# Nineteen Amino Acids at a Time: Redesigning a Nanobody Against Coenzyme PQQ Synthesis D

The target is coenzyme PQQ synthesis D from Rhodospirillales, and the binder is a nanobody, each numbered sequentially along its chain.

Target sequence: MTTPEPLTPGSLVGWHPEQVTAAVDGEVIVMGLIRGQYVGLDDIGSVLWTLLEQPRTVRQLCDDLGRRYQGDPATMSADVVAFLEDLRALDLIEVLDAAPLSDP

Starting nanobody: QVQLQESGGGLVQAGDSLRLSCAASGRTSSINAMGWFRQAPGKEREFVAGIEVDNGETHYADFVKGRFTISRDNVKNTVYLQMNSLKPEDTAVYYCAAEVKPSLDGGNISIIYWGQGTQVTVSS

Predicted complex (target, then binder):
Amino acid sequence: MTTPEPLTPGSLVGWHPEQVTAAVDGEVIVMGLIRGQYVGLDDIGSVLWTLLEQPRTVRQLCDDLGRRYQGDPATMSADVVAFLEDLRALDLIEVLDAAPLSDP
Amino acid sequence: QVQLQESGGGLVQAGDSLRLSCAASGRTSSINAMGWFRQAPGKEREFVAGIEVDNGETHYADFVKGRFTISRDNVKNTVYLQMNSLKPEDTAVYYCAAEVKPSLDGGNISIIYWGQGTQVTVSS
């Protein structure tokens, strides 16, 4: 087991290529083919998962949720980071090298 | 991350009892609740029973209340499903599930981890 560097607001993340996604009655179910583990995601987790179909920075994910849900931005950001770290540990997402988001 | 291992399934006759076990390993301190679901061939997965880690409160689907009992061994991080008075209609794959909150402060986001399932077959 490796101990990858913690995610930062600038970390670019996206779906791991070896995952399979299904939606059942509005619940997202994701399986990592590497580990054979599958998980279900709640409402907020499912929104985040759908956003990750395209690579996003952690900051972009937090900003998007802040527009969708009312609440403390710092608390929501901590929840998002913890969630993404769990998904990374399951090999369901990956950290991408270059941030394709250049300022225009 | 959390891994779940079910055991205790098998072939029994109507009226018999079985006890299912589910051992959790890994980041078990993040588990908020554990429970059992089942899926019969051609049917959707359905909730059977659950137990909350902090307070031990139990919850049962209406169709199994009174026949099944969920319990938890805090030391072993293991939940059990005691199934009594089994009927052929209880035939299904039984899945252990664990609700994890990734944020240690409880947070607003949950992940549900699933075991691989254990077959229970009840013959008439």

Everything reported here, structures and binding outcomes alike, came from computer prediction; none of it was measured.

## 1. G107L

The first substitution was in CDR3, the binder's third variable loop. G107 made only slight contact with the target's D79. Taken on its own, G107L was predicted to disfavor binding, so the parent, meaning the best design so far, stayed unchanged. The model gave no dependable position for L107. Leucine is much bulkier than glycine, and the loop may have had little room for it.

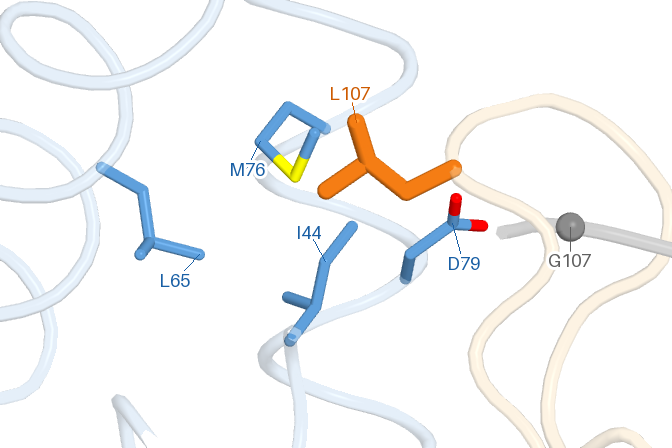
Close-up of G107L near the target's I44, L65, M76 and D79, with the old side chain in gray, the new one in orange and the target's residues in blue. The close-ups each come from a single predicted structure, whose polar contacts are dashed; the discussion ignores those that don't recur across predictions.

## 2. P102E

P102, also in CDR3, rested against the target's A82, F83 and D86. Adding P102E to the binder should make binding much weaker, according to the prediction, and the parent was kept. No trustworthy contacts came with E102. Still, glutamate is negatively charged and so is the target's D86, so repulsion is a plausible cause.

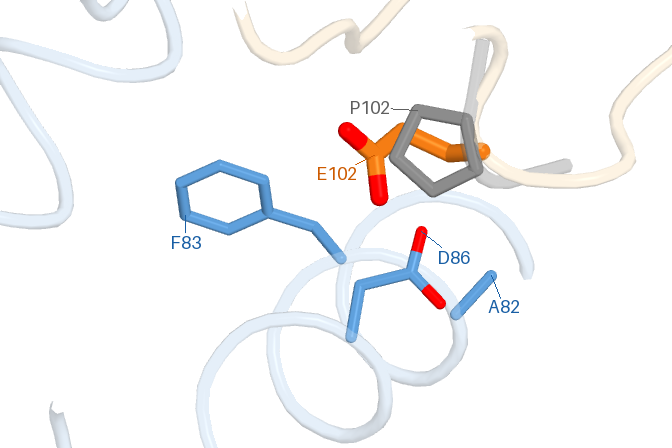
Close-up of P102E with the target's A82, F83 and D86.

## 3. P102Y and I109L

Here two CDR3 residues changed together. P102 lay against the target's A82, F83 and D86, while I109 sat among its I44, D79, V80 and F83. Binding with P102Y and I109L was predicted to worsen, and the parent stood. Neither new side chain was placed reliably. Both substitutions keep some hydrophobic character, so the contacts don't explain the result, nor can we say which one mattered.

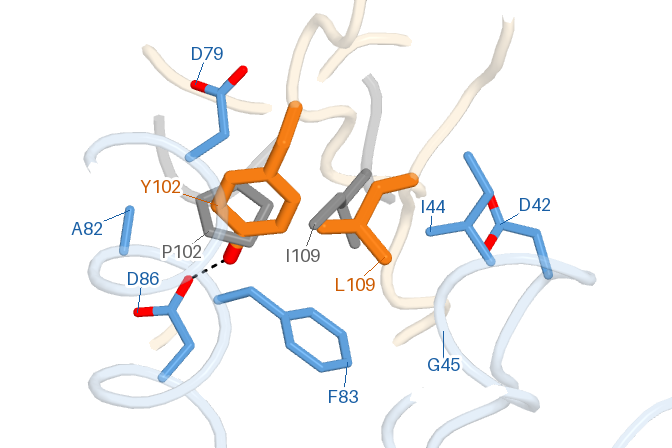
Close-up of P102Y and I109L with the target's I44, D79, A82, F83 and D86 among the residues drawn.

## 4. G107L, I111L and I112N

G107L returned with two companions. In the parent, I111 nestled against the target's V39, F83 and D86, and I112 paired backbone to backbone with its G40. The triple variant was set against the parent, and its predicted binding was found to be inferior; nothing was carried forward. The new contacts could not be read with confidence. G107L had already looked unfavorable alone, so it may have contributed here, but the shares of I111L and I112N remain unknown.

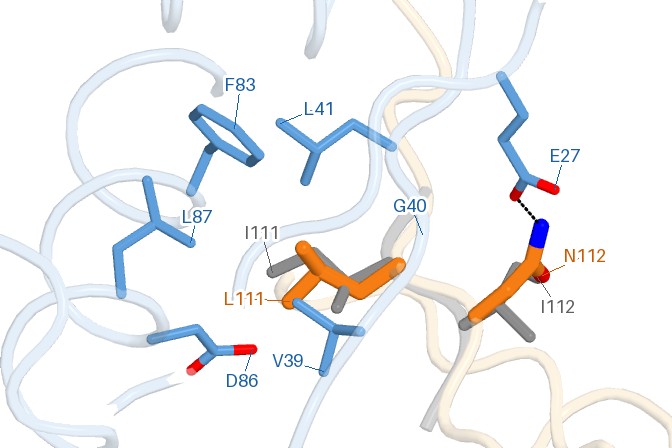
Close-up of I111L and I112N with the target's V39, G40, F83 and D86 among the residues drawn.

## 5. P102R, I109T and I111V

Three CDR3 residues changed again, all of them touching hydrophobic parts of the target: P102 at A82 and F83, I109 at I44, V80 and F83, and I111 at V39 and F83. Consequence of P102R, I109T and I111V: much weakened binding, as predicted, with the parent retained. The model offered no firm contacts for the replacements. Threonine is more polar than isoleucine, which may have cost hydrophobic contact at 109, though the other two substitutions could be equally to blame.

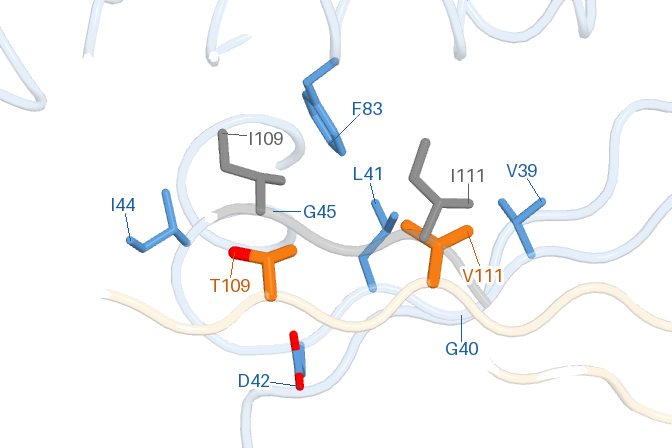
Close-up of I109T and I111V with the target's V39, I44 and F83 among the residues drawn.

## 6. V53W

This substitution moved to CDR2, where V53 had no lasting contact with the target. What V53W did to predicted binding was leave it about as it was, and the parent kept its valine. W53 found no steady partner on the target either. A position that touches nothing before or after would be expected to matter little, even with a side chain this large.

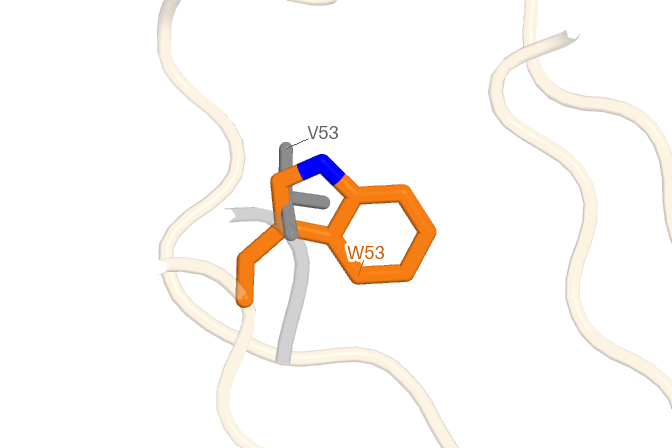
Close-up of V53W, with no target residue close enough to be drawn.

## 7. N108R, I109L and I112R

Back in CDR3, N108 made a backbone hydrogen bond to the target's D79, I109 sat against I44, D79, V80 and F83, and I112 held G40 through the backbone. Taken together, N108R, I109L and I112R were predicted to favor binding, and all three entered the new parent.

R108 kept the D79 bond, lay along the target's I44 and M76, and gained a hydrogen bond to the backbone of Q70. L109 kept its neighbors and added L48, while R112 preserved the G40 pairing. The extra reach of R108 is a likely help, but the three were never separated.

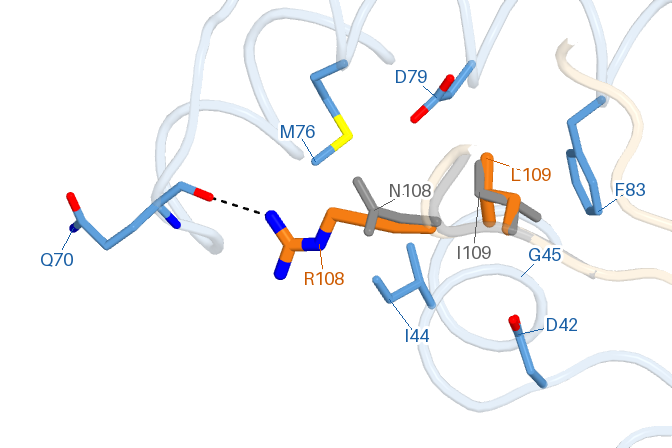
Close-up of N108R and I109L with the target's I44, Q70, M76, D79 and F83 among the residues drawn.

## 8. P102E and G107N

P102 still rested on the target's A82, F83 and D86, and G107 still only brushed D79. Adding P102E and G107N to the binder should make binding weaker, by the model's estimate, so the parent held. This time E102 was visible: it stayed against A82 and F83 but brought its negative charge close to D86, a probable penalty. N107 made no steady contact. Nearby, S103 lost its contacts with D79 and R108 its bond to Q70, while L104 gained contact with I44, M76 and D79.

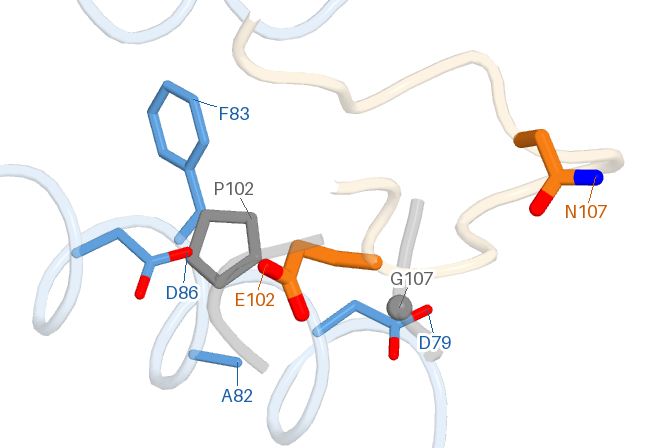
Close-up of P102E and G107N with the target's D79, A82, F83 and D86.

## 9. G107N and L109V

G107N came back, now beside a change at L109, which filled a hydrophobic patch of the target formed by I44, L48, V80 and F83. Binding with G107N and L109V was predicted to worsen greatly, and the parent was unchanged. The new contacts were too uncertain to interpret. Valine is smaller than leucine and may fill that patch less well, but the pair was tested only as a pair.

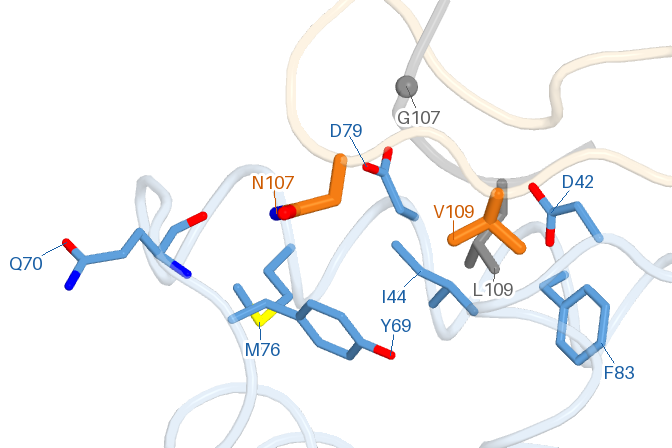
Close-up of G107N and L109V with the target's I44, M76, D79 and F83 among the residues drawn.

## 10. R108K, L109F and I111S

R108 touched the target's I44, M76, Q70 and D79; L109 sat in its hydrophobic patch; I111 met V39, F83 and D86. The variant with R108K, L109F and I111S was set against the parent, and its predicted binding was found to be far inferior. The parent remained. None of the three was modeled securely. Small, polar serine is a poor match for V39 and F83, which may be part of the reason.

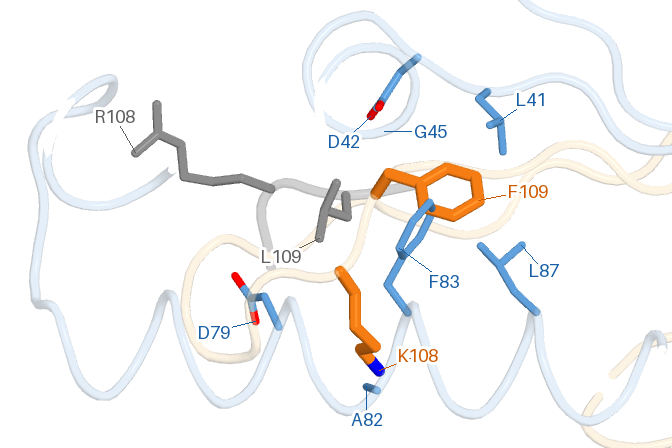
Close-up of R108K and L109F with the target's D42, D79, F83 and L87 among the residues drawn.

## 11. R112K and Y113F

R112 paired with the backbone of the target's G40, and its neighbor Y113 lay against V39 and L90. Consequence of R112K and Y113F: much weakened binding, in prediction, and no change of parent. These are gentle substitutions, one keeping the positive charge and the other the aromatic ring. With no reliable view of the new contacts, the size of the loss goes unexplained.

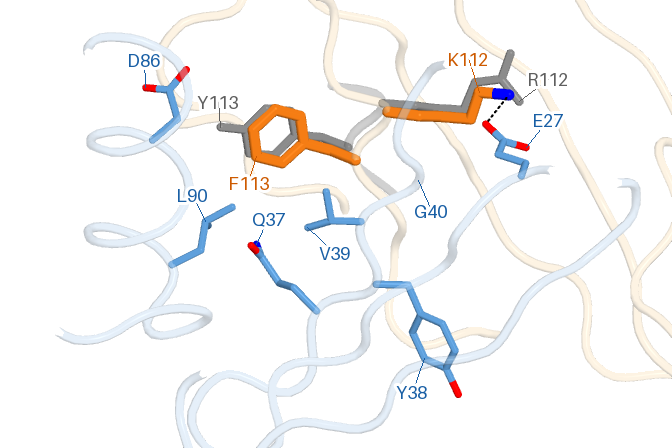
Close-up of R112K and Y113F with the target's E27, V39, G40 and L90 among the residues drawn.

## 12. S110D

S110 hydrogen-bonded to the target's D42 through both its backbone and its side chain. What S110D did to predicted binding was weaken it severely, and the parent kept its serine. The pose of D110 was not dependable, but the chemistry is suggestive: a second aspartate facing D42 would set two negative charges against each other.

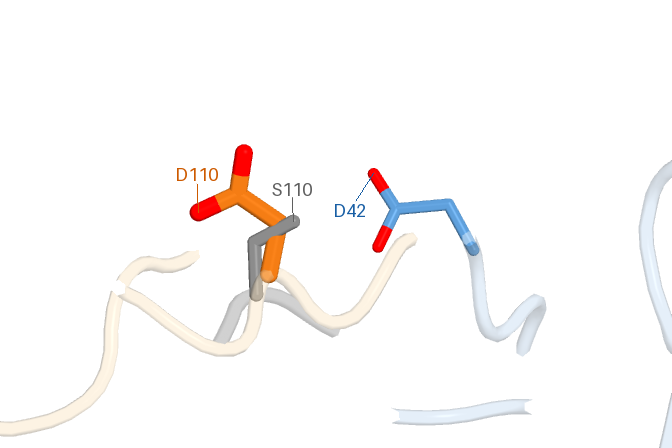
Close-up of S110D with the target's D42.

## 13. D105S and Y113K

D105 had no steady contact with the target, whereas Y113 rested on V39 and L90. Taken together, D105S and Y113K were predicted to disfavor binding strongly, leaving the parent in place. The new contacts were unclear. Lysine puts a charge where tyrosine had offered a ring to two hydrophobic residues, a likely mismatch, although D105S was not tested separately.

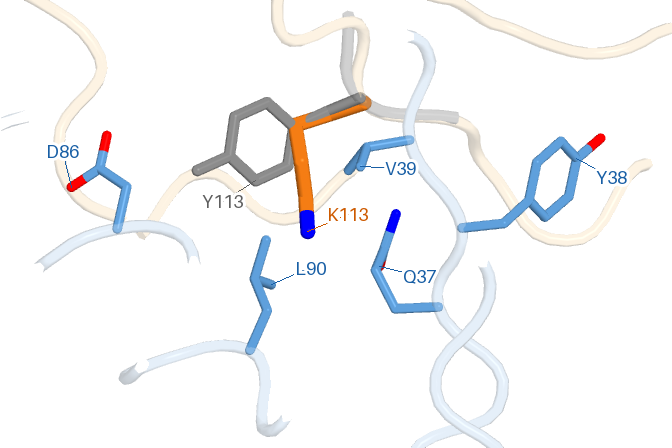
Close-up of Y113K with the target's V39, D86 and L90 among the residues drawn.

## 14. S103D

S103 hydrogen-bonded to the target's D79 and sat against it. Adding S103D to the binder should make binding far weaker, the model indicated, and the parent was kept. D103 had no confident placement. As at position 110, the substitution would bring aspartate toward aspartate, so repulsion is the simplest inference.

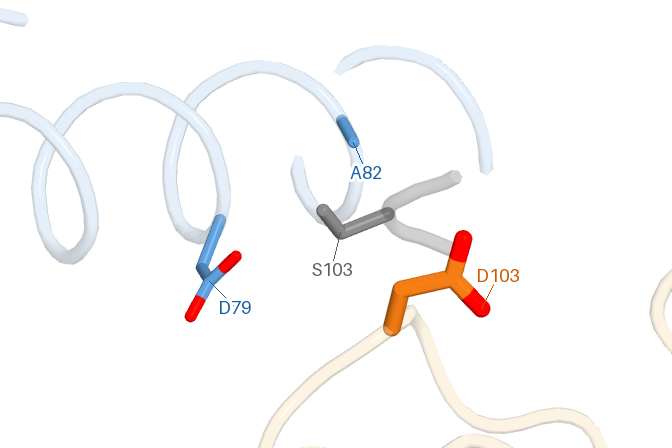
Close-up of S103D with the target's D79 and A82.

## 15. P102K and D105E

P102 was still against the target's A82, F83 and D86, and D105 still touched nothing steadily. Binding with P102K and D105E was predicted to worsen greatly, and the parent survived. Lysine's positive charge might have been expected to suit D86, yet any such attraction evidently did not rescue the design. Without trustworthy contacts, the cause stays open.

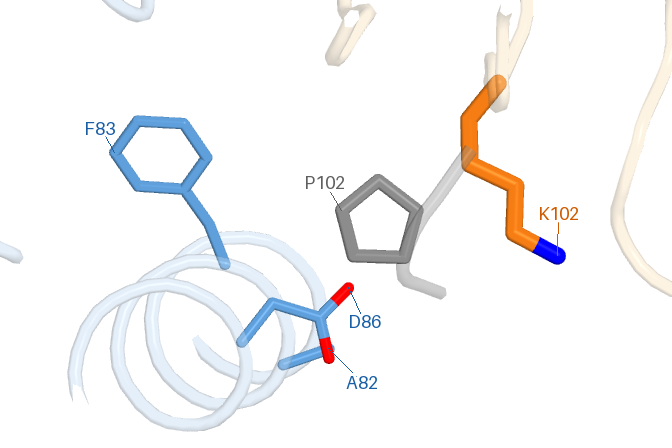
Close-up of P102K with the target's A82, F83 and D86.

## 16. R27Y and R112K

R27, in CDR1, formed a salt bridge with the target's D86; R112 paired with G40. The variant with R27Y and R112K was set against the parent, and its predicted binding was found to be far inferior, so both arginines stayed. The new side chains were not reliably placed. Tyrosine lacks the positive charge needed for that salt bridge, a probable loss, but R112K clouds the comparison.

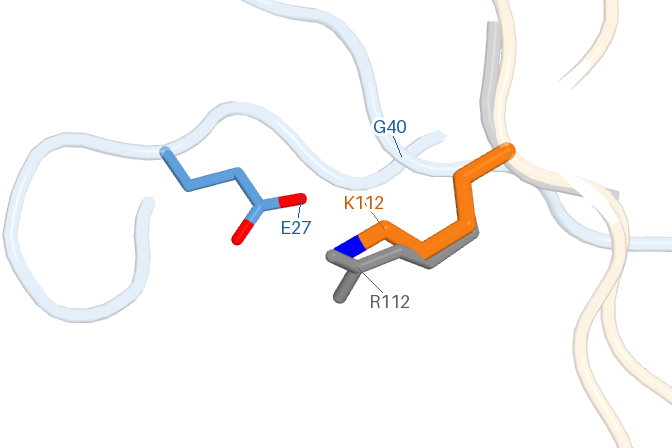
Close-up of R112K with the target's E27 and G40.

## 17. P102Y

P102Y now appeared alone, replacing the proline that leaned on the target's A82, F83 and D86. Consequence of P102Y: strengthened binding, by prediction, and Y102 joined the parent. It lay against D79, A82 and F83 and hydrogen-bonded to D86. Tyrosine probably suits this mixed surface because it offers both an aromatic ring and a polar hydroxyl, without a negative charge.

The same substitution had fallen short beside I109L in the starting background. This parent also carried R108 and R112, so context seems to matter. Not everything was gained: R108 lost its hydrogen bonds to Q70 and D79.

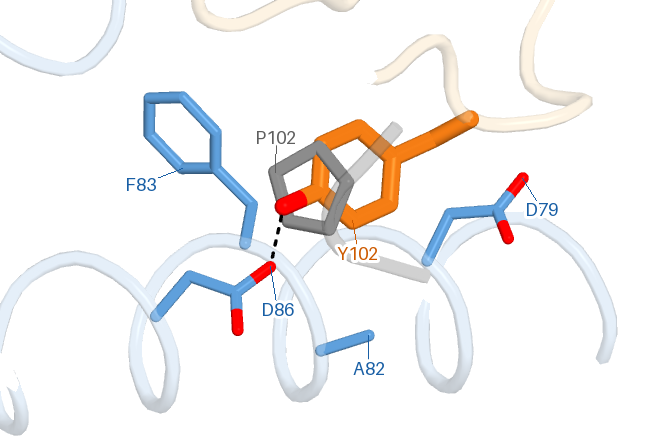
Close-up of P102Y with the target's D79, A82, F83 and D86.

## 18. L109I and Y113T

L109 touched the target's I44, L48, D79 and F83, and Y113 touched V39 and L90. What L109I and Y113T did to predicted binding was weaken it severely, and the parent was retained. I109 kept only I44 and F83. T113 gave up both hydrophobic neighbors for a hydrogen bond to the backbone of Y38. R112 even gained a salt bridge with E27, but the lost hydrophobic contact probably outweighed it.

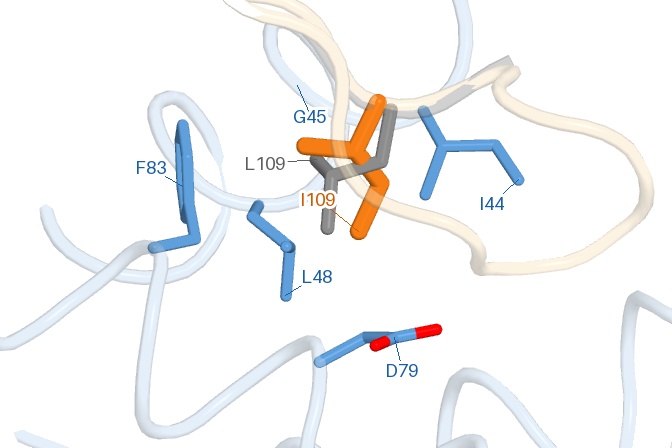
Close-up of L109I with the target's I44, L48, D79 and F83 among the residues drawn.

## 19. S103G and L104E

S103 held the target's D79 through backbone and side chain, and L104 touched I44, M76 and D79. Taken together, S103G and L104E were predicted to favor binding, and both were carried forward. Oddly, G103 kept only the backbone bond to D79, and E104 made no steady contact at all. L109 regained V80 but lost L48. The contacts don't account for the gain, and neither substitution was isolated.

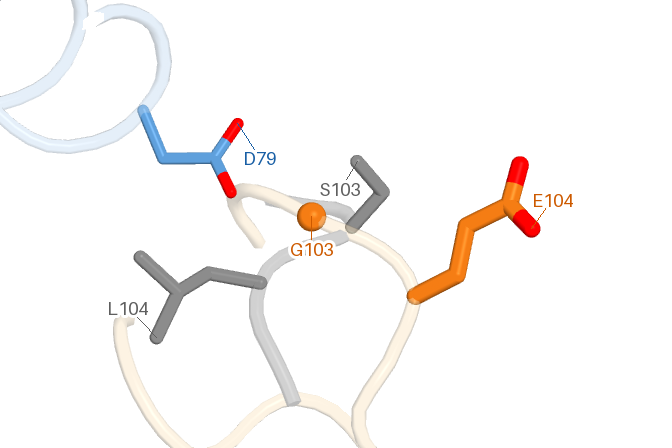
Close-up of S103G and L104E with the target's D79.

## The best design

That last design was the best overall, predicted to bind far better than the starting nanobody, with moderate confidence in its modeled interface. It carries P102Y, S103G, L104E, N108R, I109L and I112R.

Final nanobody: QVQLQESGGGLVQAGDSLRLSCAASGRTSSINAMGWFRQAPGKEREFVAGIEVDNGETHYADFVKGRFTISRDNVKNTVYLQMNSLKPEDTAVYYCAAEVKYGEDGGRLSIRYWGQGTQVTVSS

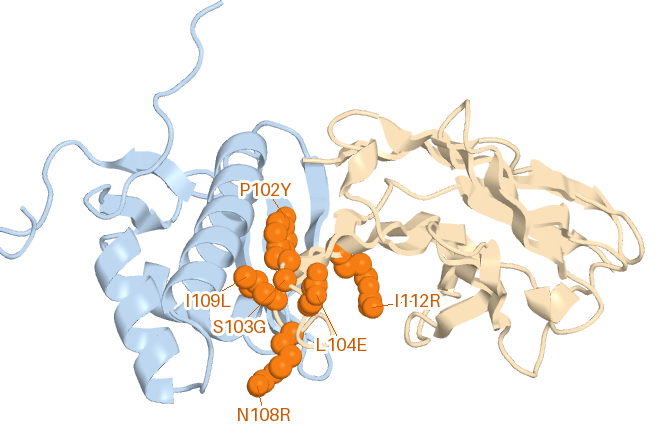
The whole final complex, with the target in pale blue, the binder in pale orange and the side chains that differ from the start shown as orange spheres.

## What this target wants from a binder

The predictions favor a CDR3 that matches hydrophobic patches while respecting the acids around them. At 109, leucine sits against the target's I44, V80 and F83; isoleucine, valine, threonine and phenylalanine all appeared in losing designs, though always in company. I111 and Y113 serve V39 and its neighbors, and every replacement there lost too, again never alone.

At 102, tyrosine is favored in the later background, meeting A82, F83 and D86. Glutamate there is best avoided, and lysine and arginine fared no better in combination. At 103 and 110, the predictions speak against aspartate, which would face the target's D79 and D42. Position 107 favors glycine: leucine lost alone, and asparagine lost in both its pairings.

Positive charge has its place. R27 bridges to D86, and in the final model R108 bridges to D43. R112 holds G40 through its backbone, and swapping it for lysine lost twice, each time with a partner. W114, never altered, pairs with Y38 through its backbone. The benefit of G103 and E104 is best treated as a joint result, still without a clear explanation.